# Substitution trials on a minibinder against a Cytophagales peptidase C51 domain

The target is a peptidase C51 domain-containing protein from Cytophagales.

Target sequence: MSALGNAVAQFAQTNMGSQVGDGECWTLAERALQSAGARTSTEIMGNVGLNDNYVWGTAITSANLEAGDIIQFRNYTFRFDSSDGSWRTESRPHHTAIVLSVDTSGTVEVYECNVNDSRNVQQNRLYLRTGAMSGGSVTVSGQMWFYRPQARPTT

Starting binder sequence: RDPSYTLVIEGRSDNVVVVRGYVSDDEDDDRFTYTVRKDRPLTPEELDRIEREAEERARELLRRRRR

Here is the predicted structure of the unmutated complex.
């Protein structure tokens, strides 16, 4: 667990229920990195387009996720099939979230915003891989990239 | 800096599907909710069409807001 990651997660937790800047998911992550003293996507990429696959730090694998890491999503969809025959899908075609916690099944709790009719920071459950789970099963598609916050270089 | 949408689609029974969409950008939010209900079970092809139409609706709203 990194000191930068803890600071990033703490920024998101402190802002739970509130809007950060313009309420975009990119802004939440950018501001969290700024507050932690980590490199921002703008600092890493130099020029950030509206539809870019943003880079949030050092690339890591999902197996190494910790609180405060950042996930970038492209065309992400999950489908949860409940054992009673009901089902639910959620789609996030271009999205960014900050990791709160990860379990061994690939279930992740995240801080995110600009979802569920709200620009406010909220905690939600997402899924990183297809599999059986309590009460049903989940199918996951789309692309995900995982990043560890990166220290700013000393001048 | 990134306008986007999210969709939630729920199959509540074999003949009822609820669609909820949220489209947001810098200035405004749009949302939509509707229910598809039949007097018979929905076919797999009907379910696929519901999903595609929901995605098209969300993307169309994004395009119209950008003008």
């Amino acid at each position: 667990m990194s000191a930068l990651g803890n600071a990033v997660a703490q920024f998101a937790q402190t802002n739970m229920g509130s809007q950060v800047g313009d309420g975009e998911c990119w802004t939440l992550a950018e501001r969290a990195l700024q507050s932690a003293g980590a490199r921002t996507s703008t600092e890493i990429m130099g020029n950030v387009g509206l539809n870019d696959n943003y880079v949030w730090g050092t690339a890591i694998t999902s197996a190494n996720l910790e609180a405060g890491d950042i996930i970038q999503f492209r065309n992400y969809t999950f489908r949860f099939d409940s054992s009673d025959g009901s089902w639910r899908t959620e789609s996030r075609p271009h999205h960014t979230a900050i990791v709160l916690s990860v379990d061994t099944s690939g279930t992740v709790e995240v801080y995110e915003c600009n979802v569920n009719d709200s620009r406010n920071v909220q905690q939600n459950r997402l899924y990183l891989r297809t599999g059986a789970m309590s009460g049903g099963s989940v199918t996951v598609s789309g692309q995900m990239w995982f990043y560890r916050p990166q220290a700013r270089p000393t001048t | 800096r990134d306008p986007s949408y999210t969709l939630v689609i729920e199959g509540r029974s074999d003949n009822v599907v609820v669609v909820r969409g949220y489209v947001s950008d810098d200035e405004d939010d749009d949302r939509f909710t509707y229910t598809v209900r039949k007097d018979r079970p929905l076919t797999p092809e009907e379910l696929d069409r519901i999903e595609r139409e929901a995605e098209e609706r969300a993307r169309e709203l994004l395009r119209r807001r950008r003008r």

All structures and binding effects are computed from a model's assessment of the interface, not measured.

## Trial 1: G11W and V17Y

For G11W with V17Y, predicted affinity falls far below that of the starting design, which remains the baseline. Originally, binder Gly11 pairs with the backbone of target Trp87, and binder Val17 rests against the same tryptophan. The variant cannot be placed reliably, possibly because the added rings crowd this site.

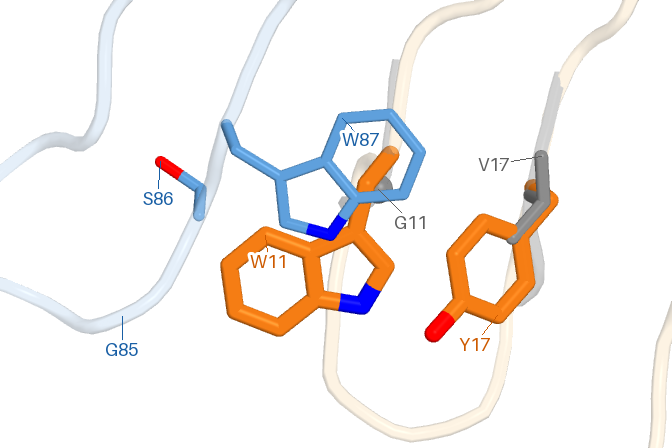
G11W and V17Y overlaid on the baseline pose near target Ser86 and Trp87, with old side chains in gray, new ones in orange and target residues in blue. Each close-up shows one of several predicted models, with close polar atoms joined by dashes; the text goes by what most predictions agree on, which may be fewer bonds.

## Trial 2: S4D and G21Y

The model suggests that S4D with G21Y severely hinders recognition of the target, so neither is kept. In the baseline, binder Ser4 grazes target His94 and Asn114, and binder Gly21 grazes target Asp117. No dependable complex emerges for the variant. Such light contacts do not reveal whether the added charge or the added bulk is responsible.

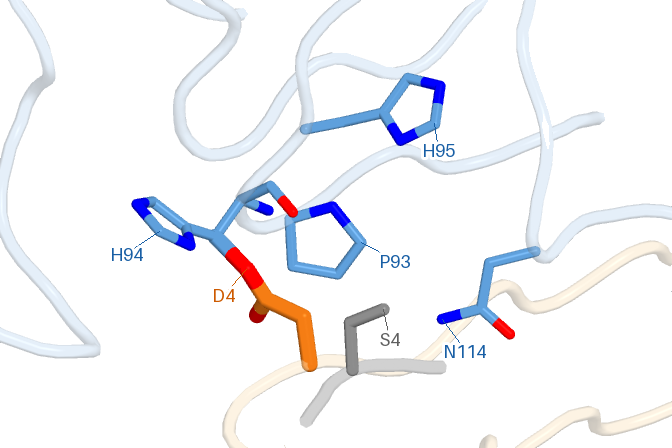
S4D beside target Pro93, His94, His95 and Asn114.

## Trial 3: Y5L and V8L

In predicted binding, Y5L with V8L is a large step backward, and the baseline stands. Binder Tyr5 originally lies against target Pro93, and binder Val8 against target Arg88 and Glu90. The variant's placement is uncertain. Leucine offers neither an aromatic face for proline nor valine's strong preference for strands, and either loss may matter.

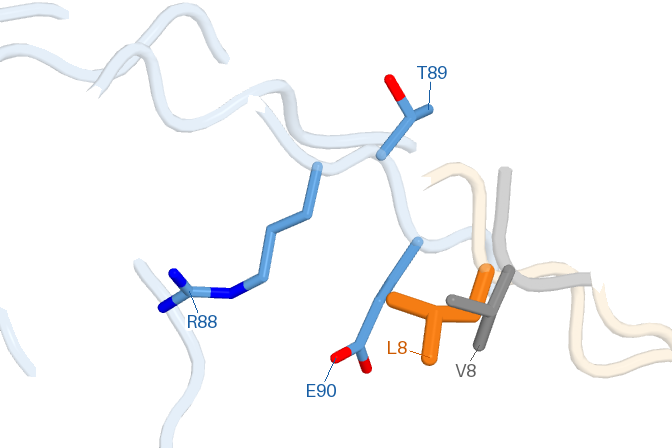
V8L beside target Arg88, Thr89 and Glu90.

## Trial 4: D2S and Y22W

In the D2S and Y22W variant, the modelled association with the target is stronger, making this the new baseline. Binder residue 2 trades its hydrogen bond and packing with target His94 for backbone pairing and packing with target Leu50.

Binder Tyr22 lies against target Asn114, Val115 and Asp117, whereas Trp22 hydrogen-bonds to Asn114, including its backbone, and covers Asp117 and Ser118. An indole, with its broad face and hydrogen-bond donor, plausibly suits this polar loop, but the gain cannot be assigned to either substitution alone.

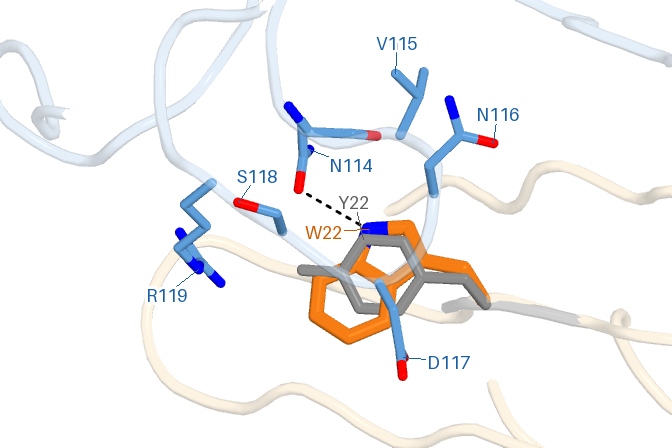
Y22W against the target loop from Asn114 to Arg119.

## Trial 5: I9F and D28A

The I9F and D28A form is predicted to grip the target less tightly and is dropped. Binder Phe9 retains isoleucine's contact with target Trp87 and backbone pairing with target Thr89, and adds packing against Thr89. Binder residue 28 only brushes target Arg119 in either form. These contacts do not explain the decline.

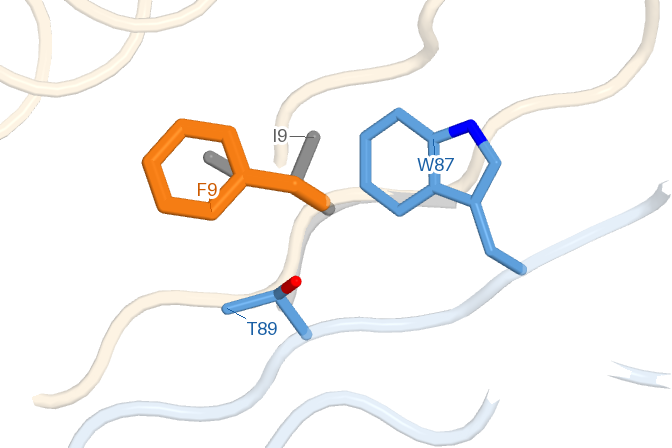
I9F beside target Trp87 and Thr89.

## Trial 6: S2F and D25Y

For S2F with D25Y, predicted affinity is about level with the baseline, which is retained. Binder Phe2 gives up backbone pairing with target Leu50 and lies against Leu50, Asn51 and His94. Binder residue 25 loses its backbone hydrogen bond to target Arg119, while binder Asp26 and Asp28 gain such bonds. The losses and gains may offset each other.

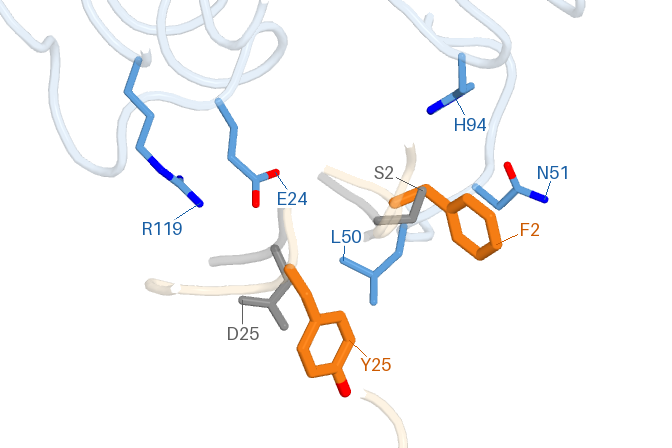
S2F and D25Y with target Glu24, Leu50, Asn51, His94 and Arg119.

## Trial 7: G11Y and D29R

The model suggests that G11Y with D29R greatly impairs recognition, and both are discarded. The baseline has backbone pairing between binder Gly11 and target Trp87, and a salt bridge between binder Asp29 and target Arg119. The variant yields no reliable binding arrangement. Arg29 may repel Arg119, and a ring replacing Gly11 may cause crowding, as proposed in trial 1.

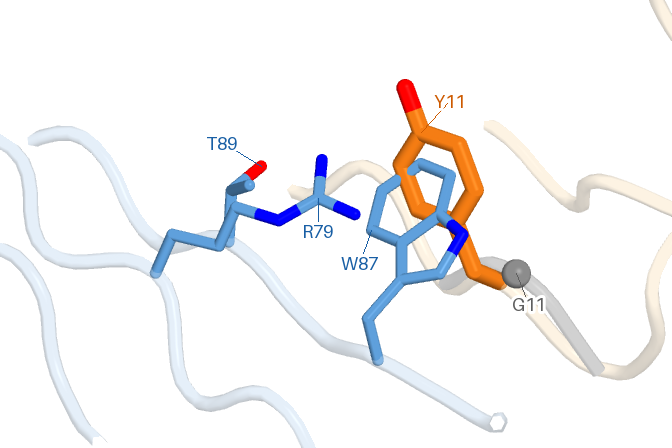
G11Y overlaid on the baseline pose near target Arg79, Trp87 and Thr89.

## Trial 8: Y5F and D29E

In terms of computed binding, Y5F with D29E is a step backward and is not carried forward. Binder Phe5 still rests on target Pro93, and binder Glu29 preserves the salt bridge to target Arg119. Losing a hydroxyl or lengthening the acidic side chain could carry a cost, but the contacts show no cause.

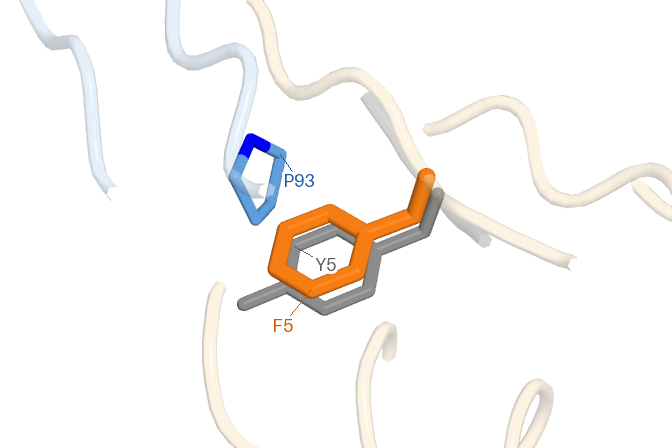
Y5F beside target Pro93.

## Trial 9: I9Y and D29Y

In the I9Y and D29Y variant, the predicted association is much weaker, so the baseline holds. Binder Tyr9 keeps the contacts with target Trp87 and Thr89 and adds packing against Thr89. Binder Tyr29 forfeits the salt bridge and hardly reaches target Arg119.

Elsewhere, binder Arg1 and Leu7 gain hydrogen bonds to target Val48 and Ser91, respectively, and binder Trp22 settles against target Asn114. These additions apparently cannot offset the lost Arg119 interaction, the bulk at binder position 9, or both.

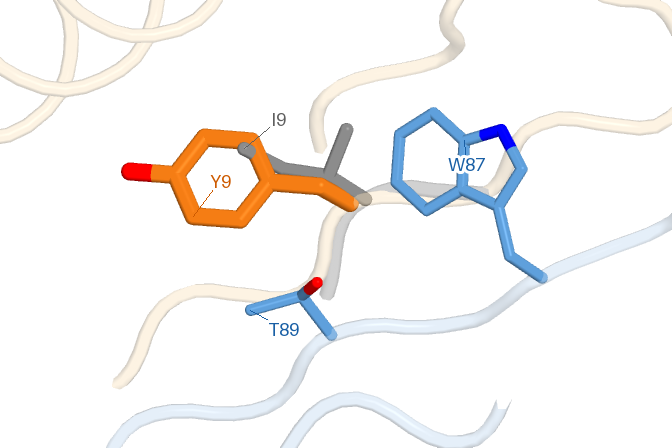
I9Y beside target Trp87 and Thr89.

## Trial 10: S4T and D26A

The S4T and D26A form is expected to grip the target more tightly and becomes the baseline. Binder Ser4 has no consistent target contact, whereas Thr4 hydrogen-bonds to the backbone of target His94. Binder Asp26 only skims target Glu24 and Arg119, whereas Ala26 bonds to Glu24 through its backbone. Threonine may steady the strand, and removing a carboxylate may ease repulsion from Glu24; their contributions are not separated.

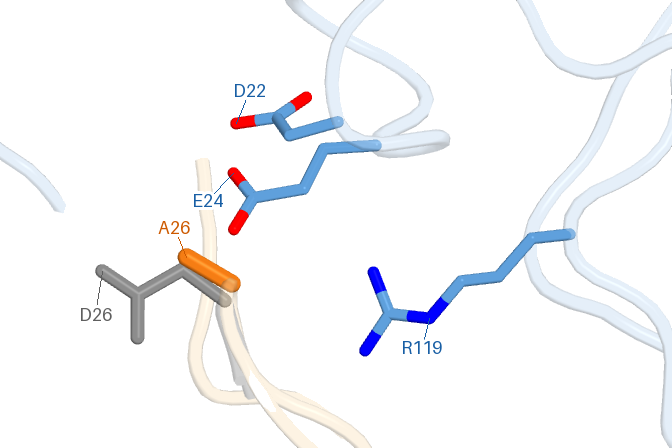
D26A near target Asp22, Glu24 and Arg119.

## Trial 11: W22Y and A26H

For W22Y with A26H, predicted affinity shows little departure from the baseline, which stays in place. Binder Tyr22 still hydrogen-bonds to target Asn114, though not to its backbone, and contacts target Val115 instead of Ser118. Binder His26 lacks alanine's backbone bond to target Glu24.

Contacts of binder Thr6 with target Arg92 and binder Asp28 with target Arg119 also disappear. The level outcome is not explained by these losses, but suggests that either ring can serve at binder position 22.

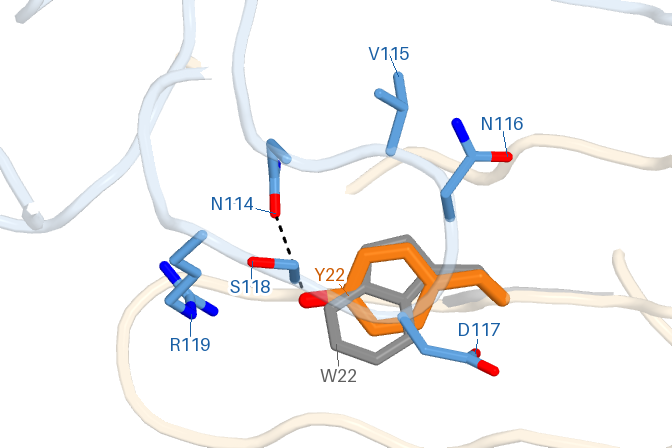
W22Y against the target loop from Asn114 to Arg119.

## Trial 12: L7Y and E10D

The model suggests that L7Y with E10D strongly hinders recognition, and neither is retained. Binder Tyr7 keeps the backbone pairing with target Ser91 and adds further hydrogen bonding and packing there. Binder Asp10, like glutamate, lies against target Arg88 and forms a salt bridge with it. The contacts leave the large decline unexplained.

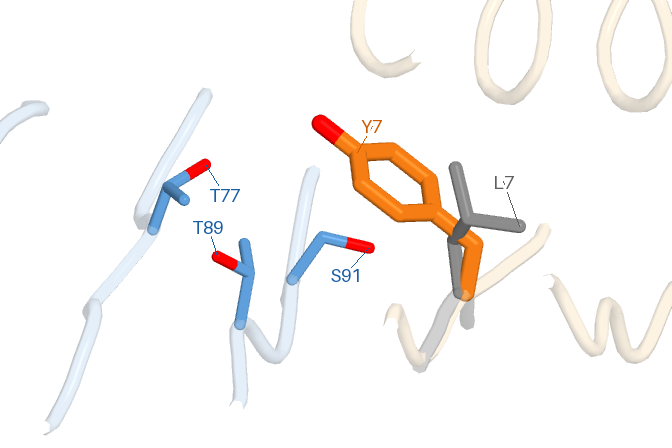
L7Y near target Thr77, Thr89 and Ser91.

## Trial 13: L7T and G21H

In modelled binding, L7T with G21H is a major setback, leaving the baseline unchanged. Beforehand, binder Leu7 pairs with the backbone of target Ser91, and binder Gly21 lightly touches target Asp117. The variant has no trustworthy placement. Together with trial 2, this hints that binder position 21 has little room for a ring, although neither trial isolates it.

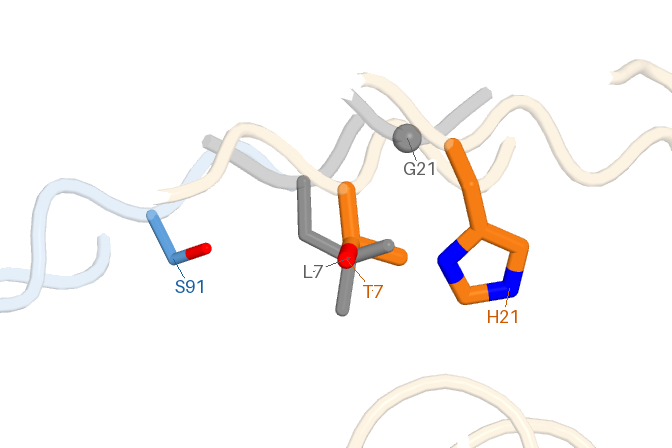
L7T and G21H, shown with target Ser91.

## Trial 14: L7Y and E27Y

In the L7Y and E27Y variant, the computed association is far weaker, and the pair is set aside. In the baseline, binder Leu7 pairs with target Ser91, while binder Glu27 has no stable target partner. The model cannot dock the variant with confidence. Every pair replacing Leu7 fares poorly, so its side chain may help support the paired strand.

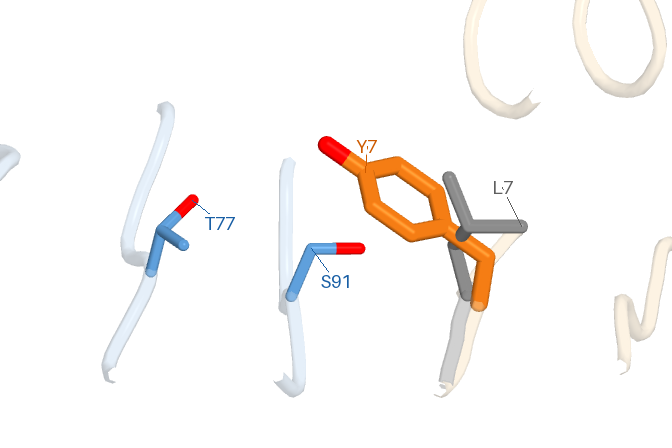
L7Y near target Thr77 and Ser91.

## Trial 15: I9Y and S24W

The I9Y and S24W form is predicted to grip far less tightly and is not adopted. In the baseline, binder Ile9 engages target Trp87 and Thr89, and binder Ser24 hydrogen-bonds to target Asn114. The variant's binding geometry is unresolved. Tryptophan may overfill a small polar site, and the result also fits the earlier declines with rings at binder position 9.

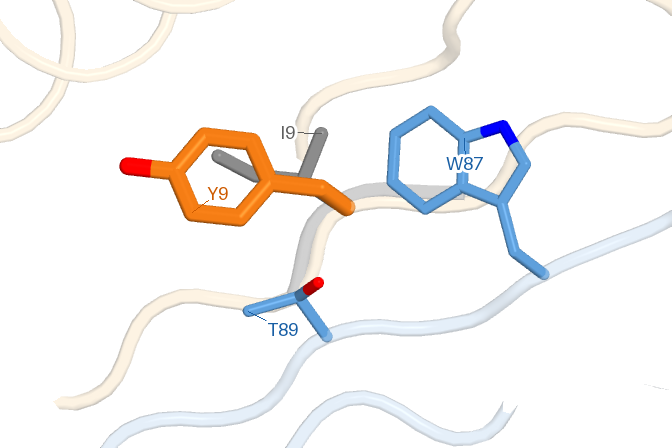
I9Y with target Trp87 and Thr89.

## Trial 16: D25T and D29Q

For D25T with D29Q, predicted affinity improves, and the variant becomes the baseline. Binder Thr25 preserves the backbone hydrogen bond to target Arg119, while binder Gln29 replaces the salt bridge to that arginine with a hydrogen bond.

Binder Ser24 gains a hydrogen bond to Arg119, and the backbone of binder Arg1 gains one to target His94 while losing one to target Tyr54. Binder Ala26 loses its bond to target Glu24. Neutral polar groups appear sufficient around Arg119, perhaps because the target also carries acidic residues nearby.

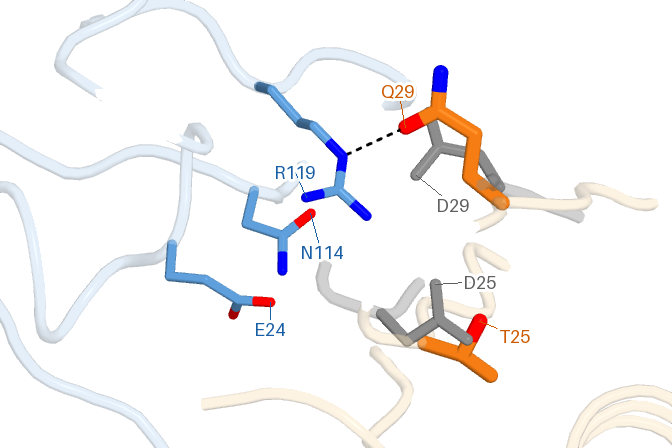
D25T and D29Q with target Glu24, Asn114 and Arg119.

## Trial 17: P3A and E51A

The model suggests that P3A with E51A hinders recognition, so the baseline is kept. The faint contact of binder residue 3 shifts from target Leu50 to Glu24. Binder residue 51, in the helix, loses its marginal contact with target Arg79 and Trp87. Binder Arg1 also loses a backbone hydrogen bond to target His94, so proline's rigidity may help position the N-terminus, although E51A could contribute.

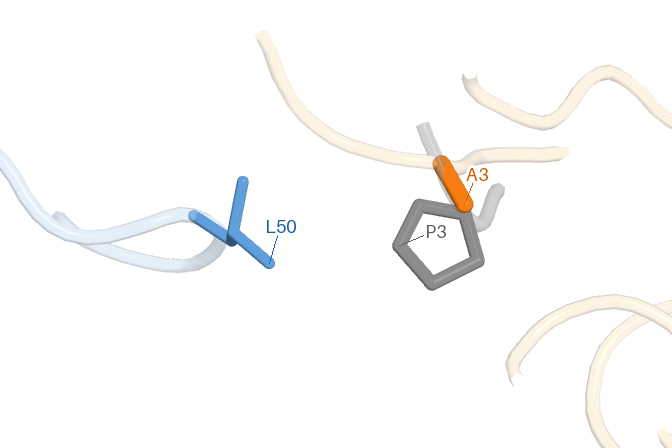
P3A near target Leu50.

## Final design

The best design comes from trial 16 and carries D2S, S4T, Y22W, D25T, D26A and D29Q. Its predicted binding is far better than that of the starting design, and its interface is modelled with confidence.

Final binder sequence: RSPTYTLVIEGRSDNVVVVRGWVSTAEDQDRFTYTVRKDRPLTPEELDRIEREAEERARELLRRRRR

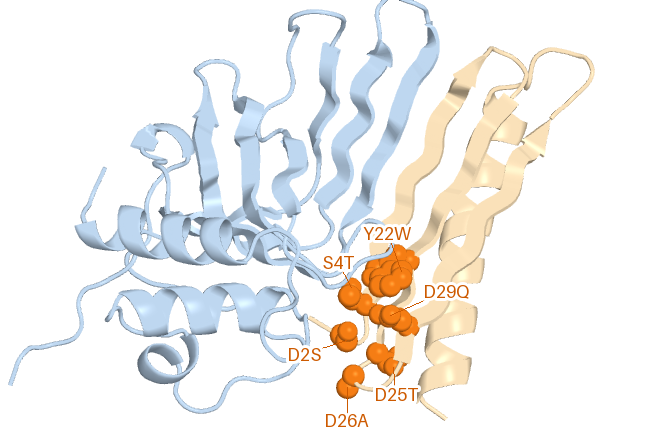
The final complex, with the target in pale blue, the binder in pale orange and side chains that differ from the start as orange spheres.

## What the target wants from a binder

The predictions favor a binder strand whose Leu7, Ile9 and Gly11 pair with the backbones of target Ser91, Thr89 and Trp87. Around it, they favor keeping binder Tyr5 on target Pro93, compact Val8 and acidic Glu10 at target Arg88, and Val17 against target Trp87. At the N-terminus of the final model, binder Arg1 lies against target Glu24, Trp26, Leu50 and Tyr54 and bonds to His94, while binder Ser2 bonds to Glu24. Pro3 and Thr4 may support this segment.

Along the target loop from Asn114 to Arg119, the predictions favor tryptophan or tyrosine at binder position 22, a small hydrogen-bonding residue at 24, and neutral polar residues at 25 and 29. Every improvement removes aspartate, suggesting a preference for less negative charge at binder positions 2, 25, 26 and 29. This does not extend to every acid, since pairs removing binder Glu27, Asp28 or Glu51 all decline.

The predictions disfavor aromatic rings at binder positions 9, 11, 17, 21 and 24, replacement of Leu7, and arginine or tyrosine at 29. Because all substitutions are tested in pairs, each preference at a single position remains an inference.